# Substitutions in a minibinder against a PIN-family toxin component

The target was a putative toxin-antitoxin system toxin component of the PIN family, from Euryarchaeota.

Target sequence: MRIFIDANILISGIVFEGNEREFLKKSISKEIQLVSSEDAINEVSKIIEMKFPEFINLYYELLTILDIEIISRKKYKNRIKDYTMIRDKNDRHILASAAEGKCGYIATGDKDLLVLIEYENIKIVNVRSLMKSLNI

Starting binder sequence: MRRRRRRRLRREFLRAYRRAPPELRAEFLDAAFEGFRRYRASGDGSLPDFLDGLFRYFLASVRRR

Predicted starting complex, target first:
């Protein structure tokens, strides 16, 4: 099962206690592969360095420990423009990369994405609902 | 000196971690978050030294199994 996580899920899970951190911990399983994008990871790195610098070394180690598959931008870059249903152009890479990564789920708190419910057999859900549906 | 030893430790840890069963990896992640919480609360020590300790603890756990 391939689950795409956006930058905000990763930042929140690393920096704060909460549902996002619990999700990251409980996703360590034979049956779950966490996926993200080069764009999302670059955003996380920038935000941690700027706003939460005390977490930077932990963040770099957790990127490895969580075993996140990162979809290269060159693989989805040309598809980004096709996702005009997403209002914020800076979030279009999420759908493009999740589709390229053959994800079954996108875990996100982004309301513009959540309103889609599903796109091309990719279910778009918040973390709490996803954990409930996966019984984790 | 510490940089070279630390890089070797990290490489050895990653090799063992990737081969470890998910249950052991999840245990390690719990220990990392809890240990980091305590590290921040204490104000003592260094984060690199804390991470080295976690990696060594994990390697010892894998070798006992």
């Amino acid at each position: 099962m391939r689950i795409f996580i956006d930058a905000n899920i990763l930042i929140s899970g690393i920096v704060f206690e909460g549902n996002e951190r619990e999700f990251l911990k409980k996703s360590i399983s034979k049956e779950i592969q966490l996926v993200s994008s080069e764009d999302a990871i670059n955003e996380v790195s920038k935000i941690i360095e700027m706003k939460f610098p005390e977490f930077i070394n932990l963040y770099y180690e957790l990127l490895t420990i969580l075993d996140i598959e990162i979809i290269s931008r060159k693989k989805y870059k040309n598809r980004i423009k096709d996702y005009t249903m997403i209002r914020d152009k800076n979030d279009r890479h999420i759908l493009a990369s999740a589709a390229e990564g053959k994800c079954g789920y996108i875990a996100t708190g982004d309301k513009d994405l959540l309103v889609l419910i599903e796109y091309e057999n990719i279910k778009i859900v918040n973390v709490r609902s996803l954990m409930k549906s996966l019984n984790i | 000196m510490r940089r070279r030893r630390r890089r070797r430790l990290r490489r050895e840890f990653l090799r063992a971690y990737r081969r470890a069963p998910p249950e052991l990896r999840a245990e390690f992640l719990d220990a990392a978050f809890e240990g980091f919480r305590r590290y921040r609360a204490s104000g003592d020590g260094s984060l690199p030294d804390f991470l080295d300790g976690l990696f060594r603890y994990f390697l010892a756990s894998v070798r006992r199994r």

All structures were generated by a model, and all effects on binding were predicted from those structures rather than measured.

1. The first candidate combined R10Y, D30S and F36E. In the binder's first helix, Arg10 formed a salt bridge with target Glu61 and a hydrogen bond with Thr64. In its second, Asp30 paired with target Lys25, and Phe36 lay against target Phe55 and Leu58. With these substitutions, the binder was predicted to underperform the parent sequence, here the starting design, which was kept. No reliable pose emerged. Removing ion pairs and placing a carboxylate against a nonpolar surface could both have been costly.

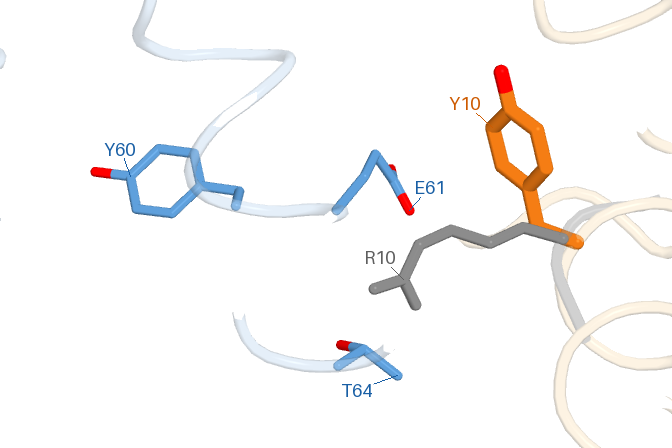
R10Y near target Tyr60, Glu61 and Thr64, with the variant laid onto the parent's pose, the old side chain gray, the new one orange and target residues blue. The close-ups each come from a single predicted structure, whose polar contacts are dashed; the text goes by what most predictions agree on, which may be fewer bonds.

2. The next candidate carried F13V, L47D and F55S. Binder Phe13, in the first helix, rested on target Ile65, while Leu47 and Phe55, in the third, met target Asn57 and Glu61, respectively. Together, the substitutions pushed predicted binding downward and were discarded. The model could not place this binder with confidence. Each change shrank a hydrophobic side chain or made it polar, which may have weakened both the interface and the packing between the binder's helices.

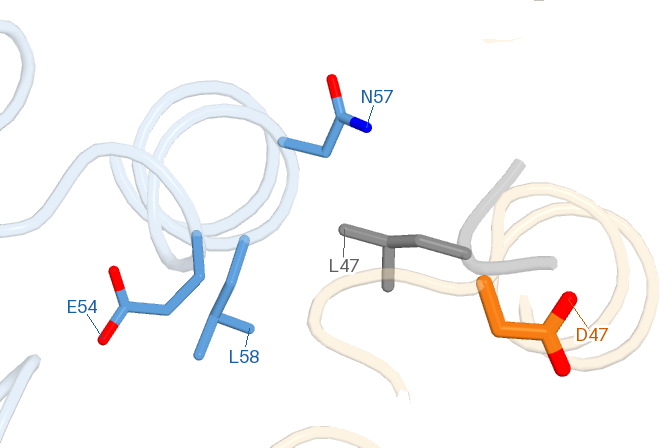
L47D beside target Glu54, Asn57 and Leu58.

3. R10K, F33L and F36I were made together. Binder Arg10 engaged target Glu61 and Thr64, Phe33 in the second helix covered target Arg21, Lys25 and Leu62, and Phe36 touched target Phe55 and Leu58. The set was predicted to be unfavorable for binding and was not retained. Its pose was uncertain. Although charge and hydrophobicity were conserved, lysine offers fewer hydrogen-bonding options than arginine, and the aliphatic side chains may have been poor substitutes for broad, flat rings.

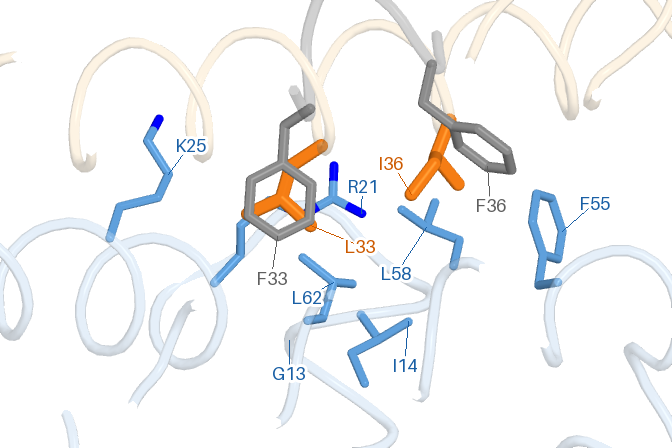
F33L and F36I with target Arg21, Lys25, Phe55, Leu58 and Leu62.

4. A26E replaced an alanine in the binder's second helix that only grazed target Ile28. The modelled hold on the target tightened, and this candidate became the parent sequence. Glu26 lay against target Lys26 and formed a salt bridge with it, while binder Arg40 gained a salt bridge with target Glu54. The longer, acidic side chain probably helped by reaching a lysine-rich stretch that alanine had left unused.

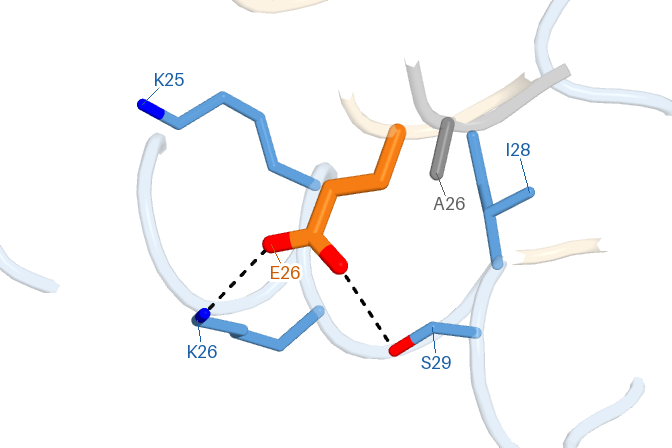
A26E with target Lys25, Lys26, Ile28 and Ser29.

5. F13I, F33W and F36Y altered the binder phenylalanines facing, in turn, target Ile65, the Arg21/Lys25/Leu62 patch and the Phe55/Leu58 patch. Against the parent sequence, the variant's predicted binding was judged far worse, and it was dropped. No dependable pose was obtained. Tryptophan may have been too bulky at position 33, or isoleucine a poor fit at 13, but the cause could not be assigned to one substitution.

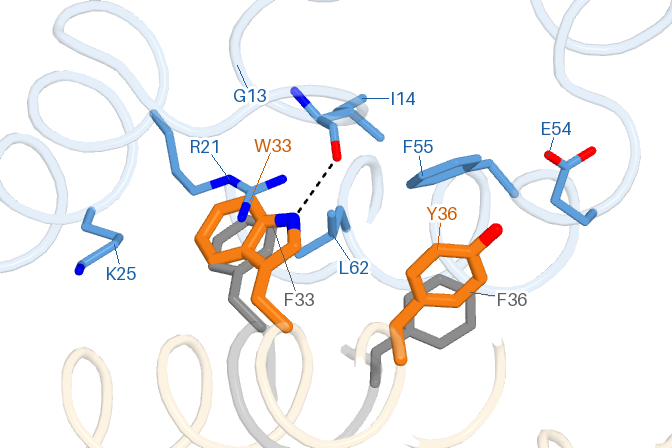
F33W and F36Y with target Arg21, Lys25, Glu54, Phe55 and Leu62.

6. F36I was tested alone, changing the binder ring that lay on target Phe55 and Leu58. With it in place, the binder was predicted to fall far short of the parent sequence, which was retained. The model found no convincing arrangement for the complex. Hydrophobicity alone appeared insufficient here: isoleucine is shorter, branches close to the backbone and cannot make aromatic contacts with target Phe55.

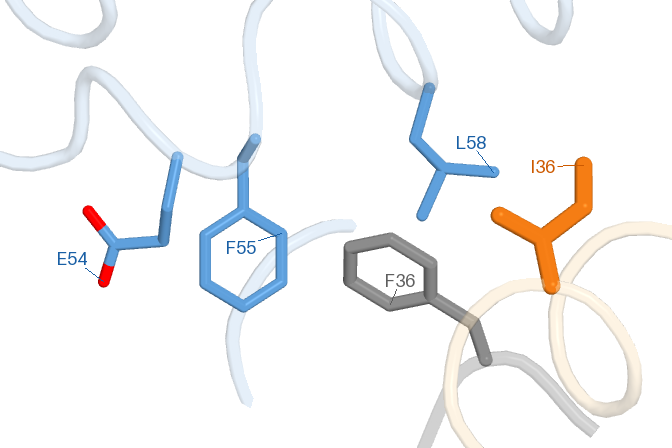
F36I near target Glu54, Phe55 and Leu58, with the variant laid onto the parent's pose.

7. This candidate introduced E26Q, F28Y and F55R. Binder Glu26 was paired with target Lys26, whereas Phe28 in the second helix and Phe55 in the third only brushed target Ile65 and Glu61, respectively. The combination pushed predicted binding upward and was carried forward. Gln26 hydrogen-bonded to the backbone of target Lys25 and lay against Ile28. Tyr28 contacted target Ile65 and hydrogen-bonded to Glu61, which now formed its salt bridge with binder Arg55 instead of Arg10. Binder Leu29 and Phe33 also reached target Leu62 and Leu58, respectively. Giving the Glu61 carboxylate polar partners in place of underused phenyl rings plausibly helped, though no substitution was isolated.

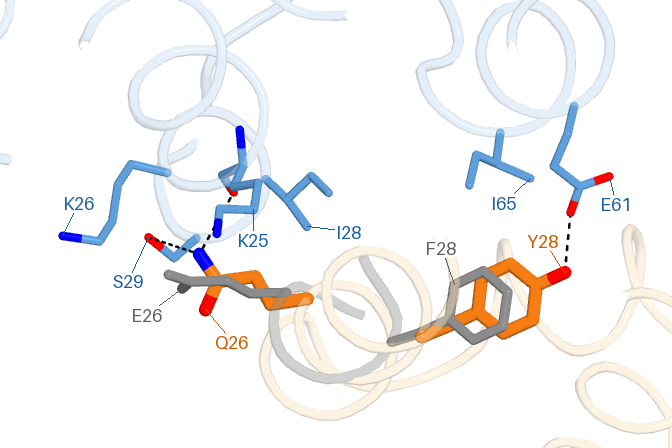
E26Q and F28Y with target Lys25, Lys26, Ile28, Glu61 and Ile65.

8. Y28A, R40Q and R55H came next. Binder Tyr28 and Arg55 both engaged target Glu61, and Arg40, late in the second helix, paired with target Glu54 and rested on Phe55. The set was predicted to be strongly unfavorable for binding and was rejected. No trustworthy pose resulted. Alanine lacks both ring and hydroxyl, glutamine is neutral, and histidine is short and mostly uncharged, so the target's glutamates probably lost important partners.

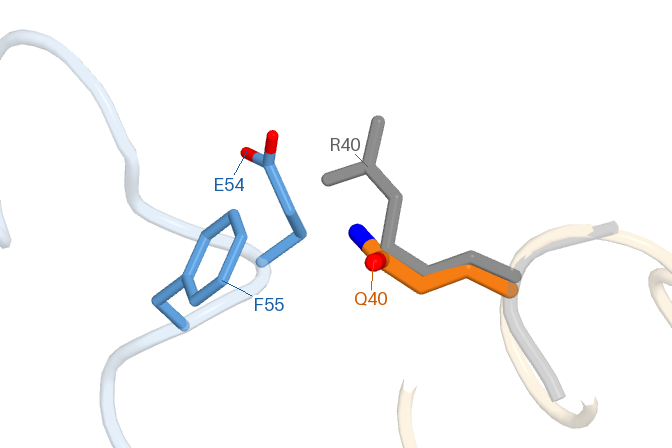
R40Q beside target Glu54 and Phe55.

9. Y17N, F36L and L47Q changed a residue in each binder helix. Tyr17 lay on target Ile65, Phe36 on target Glu54, Phe55 and Leu58, and Leu47 on target Asn57. The computed hold loosened greatly, and the parent sequence stood. Asn17 still touched Ile65 and hydrogen-bonded to the backbone of target Thr64, and binder Arg25 bonded to the backbone of Ile65. However, Leu36 no longer reached Glu54, Gln47 made only glancing contact, and binder Tyr28 lost its packing against Glu61. The new hydrogen bonds apparently did not repay the loss of close nonpolar contact.

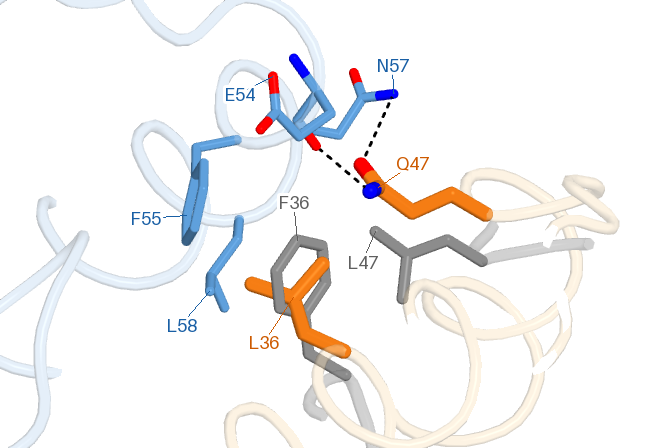
F36L and L47Q with target Glu54, Phe55, Asn57 and Leu58.

10. F36I was tested singly in the current parent sequence, where binder Phe36 spanned target Glu54, Phe55 and Leu58. The variant's predicted binding was judged far worse, and it was set aside. Again the pose was unresolved. The added polar contacts around target Glu61 evidently could not compensate, reinforcing the inference that this position needed a ring.

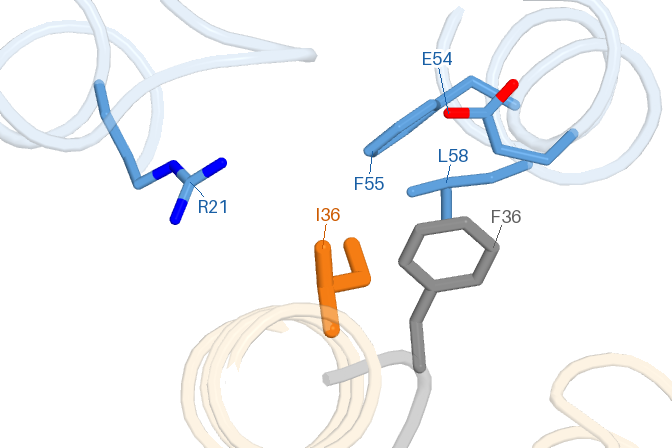
F36I with target Arg21, Glu54, Phe55 and Leu58.

11. R18I, Q26N and L29N were combined. Binder Arg18, in the first helix, scarcely met target Thr64. Gln26 bonded to the backbone of target Lys25 and touched Ile28, and Leu29 sat among target Lys25, Ile28 and Leu62. The resulting binder was predicted to underperform the parent sequence by a wide margin and was abandoned. It could not be positioned reliably. Asparagine favors helices less than either residue it replaced; it may also have been too short at 26 and too polar at 29.

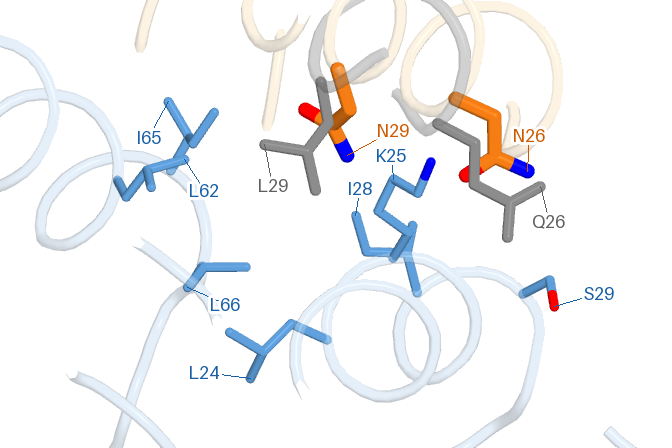
L29N and Q26N near target Lys25, Ile28, Leu62 and Ile65, with the variant laid onto the parent's pose.

12. The next candidate carried E34A, D44E and L51F. Binder Glu34 in the second helix and Asp44 in the following loop had no stable target contact, while Leu51 in the third helix touched target Glu61. These substitutions moved predicted binding upward, and all were adopted. Phe51 spread across target Asn57, Leu58 and Glu61, whereas Ala34 and Glu44 remained unengaged. Binder Leu29 shifted from target Leu62 to Ile65, and Arg37 gained a salt bridge with target Glu17, despite approaching the like-charged Arg21. The larger ring offered the most direct explanation, but removing the charge at 34 might also have freed Arg37.

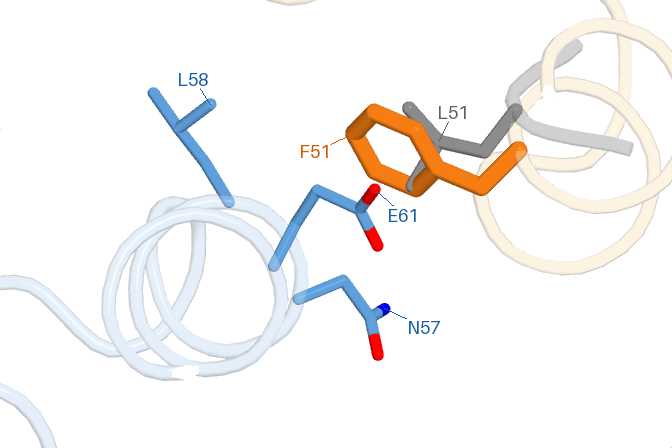
L51F with target Asn57, Leu58 and Glu61.

13. L14M, Q26M and D30Y were introduced together. Binder Leu14, in the first helix, rested on target Thr64, Gln26 now hydrogen-bonded to target Ser29, and Asp30 paired with target Lys25. The combination was predicted to be unfavorable for binding and was not kept. The binder adopted a different pose, in which Met14 had no lasting contact and Met26 lay on target Lys25 and Leu62. Tyr30 bonded to the backbone of target Gly13 and Ile14 and touched Arg21, Leu58 and Leu62. The displaced polar interactions may have helped set the original orientation, and the new contacts apparently did not make up for them.

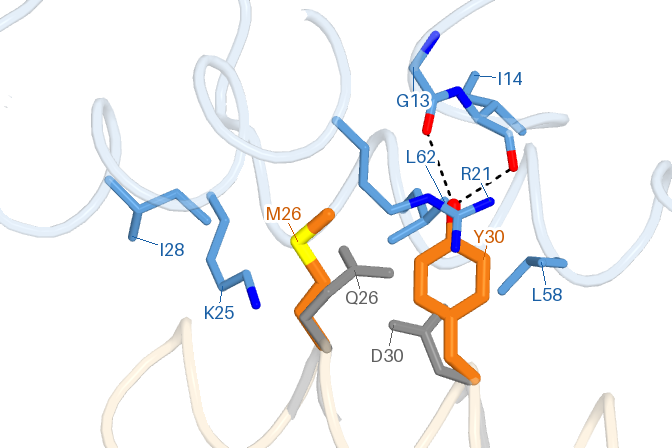
Q26M and D30Y near target Gly13, Ile14, Arg21, Lys25, Leu58 and Leu62, with the parent binder laid onto the new pose.

14. A32L enlarged a residue in the binder's second helix that just reached target Leu58. The predicted hold tightened, and the candidate became the parent sequence. Leu32 fitted against target Leu58, Glu61 and Leu62. Binder Gln26 moved its hydrogen bond from target Ser29 to the backbone of Ile28, while Tyr28 and Phe51 gave up packing against target Glu61 and Leu58, respectively. Leucine probably filled a nonpolar gap beside the target helix well enough to outweigh these losses.

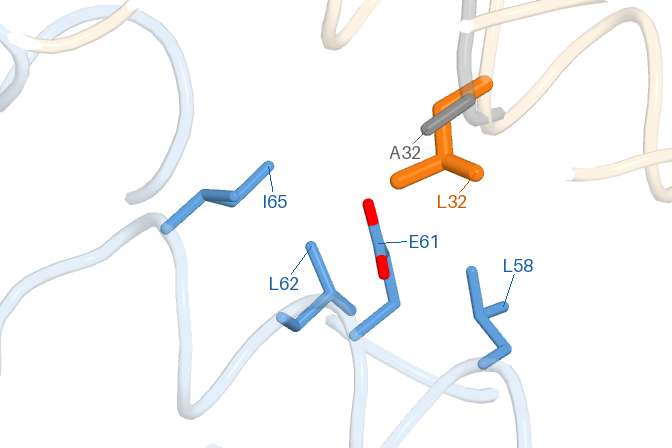
A32L with target Leu58, Glu61, Leu62 and Ile65.

15. F36Y added a hydroxyl to the binder ring lying on target Phe55 and Leu58. The variant's predicted binding was judged about equivalent, so the parent sequence remained. Tyr36 preserved that packing and hydrogen-bonded to the backbone of target Glu54, against which binder Arg40 now also packed. The ring seemed to be what mattered, with the new bond perhaps only offsetting the cost of removing water from the hydroxyl. This suggested that the fifth candidate had suffered mainly from its other substitutions, although its parent sequence differed.

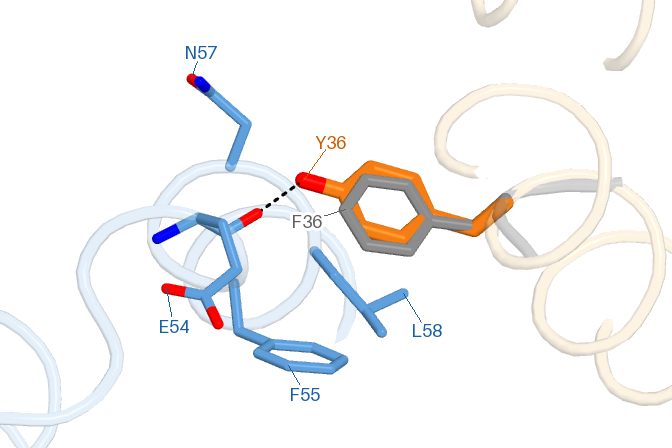
F36Y with target Glu54, Phe55, Asn57 and Leu58.

16. E23D shortened an acidic residue near the start of the binder's second helix that had no persistent target contact. With it in place, the binder was predicted to roughly match the parent sequence, which was left unchanged. Asp23 likewise stayed clear of the target. Little effect would be expected from conserving charge outside the interface.

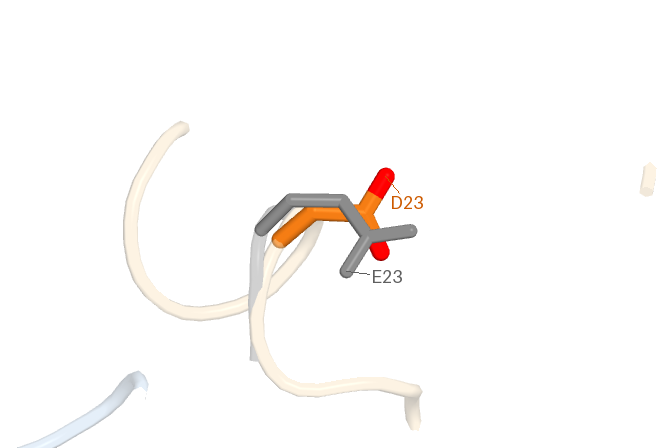
E23D, with no target residue close enough to be drawn.

17. F36Y was combined with R37L and L47V. Binder Phe36 lay on target Phe55 and Leu58, Arg37 paired with Glu17 in a target loop, and Leu47 touched target Asn57. The set pushed predicted binding downward and was discarded. Tyr36 bonded to the backbone of target Glu54 but packed against Asn57 and Leu58, while Leu37 took over the contact with Phe55 and Val47 stayed on Asn57. The Glu17 salt bridge disappeared, as did that between binder Arg40 and Glu54, and binder Arg25 and Gln26 lost contacts with target Ile28. Since F36Y alone had been about neutral, the lost charge at 37 was a likely cause, although L47V could have contributed.

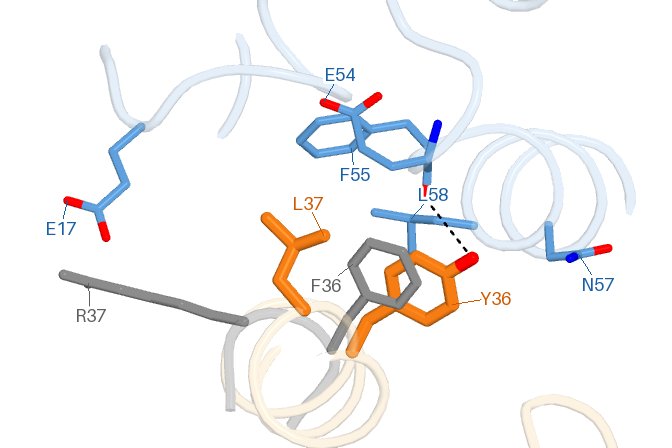
F36Y and R37L with target Glu17, Glu54, Phe55, Asn57 and Leu58.

The fourteenth candidate was the best overall, with a confidently modelled interface and far better predicted binding than the starting design. It carried A26Q (by way of glutamate), F28Y, A32L, E34A, D44E, L51F and F55R.

Final binder sequence: MRRRRRRRLRREFLRAYRRAPPELRQEYLDALFAGFRRYRASGEGSLPDFFDGLRRYFLASVRRR

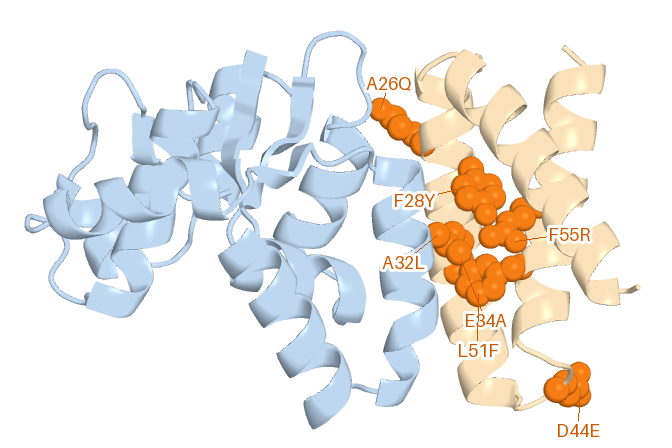
The final complex, with the target pale blue, the binder pale orange and side chains that differ from the start shown as orange spheres.

The predictions favored a binder whose second helix covered the nonpolar surface formed by target Phe55, Leu58, Leu62, Ile65 and Ile28. The clearest preferences, from single substitutions, were for phenylalanine or tyrosine at binder position 36 and leucine rather than alanine at 32. Binder Leu29 and Phe33 completed this core, flanked by Phe13, Leu14 and Tyr17 over target Thr64 and Ile65, and by Leu47 and Phe51 at target Asn57.

Around the core, the favored design supplied complementary polar groups, on evidence that came mostly from combined substitutions. Binder Tyr28 and Arg55 met target Glu61, Arg40 met Glu54, Arg37 met Glu17, and Asp30 met Lys25, while a long polar side chain at 26 reached the region around target Ile28. The predictions argued against isoleucine at 36 and, less specifically, against shrinking the core side chains, making them polar, or trading the surrounding salt bridges for neutral contacts.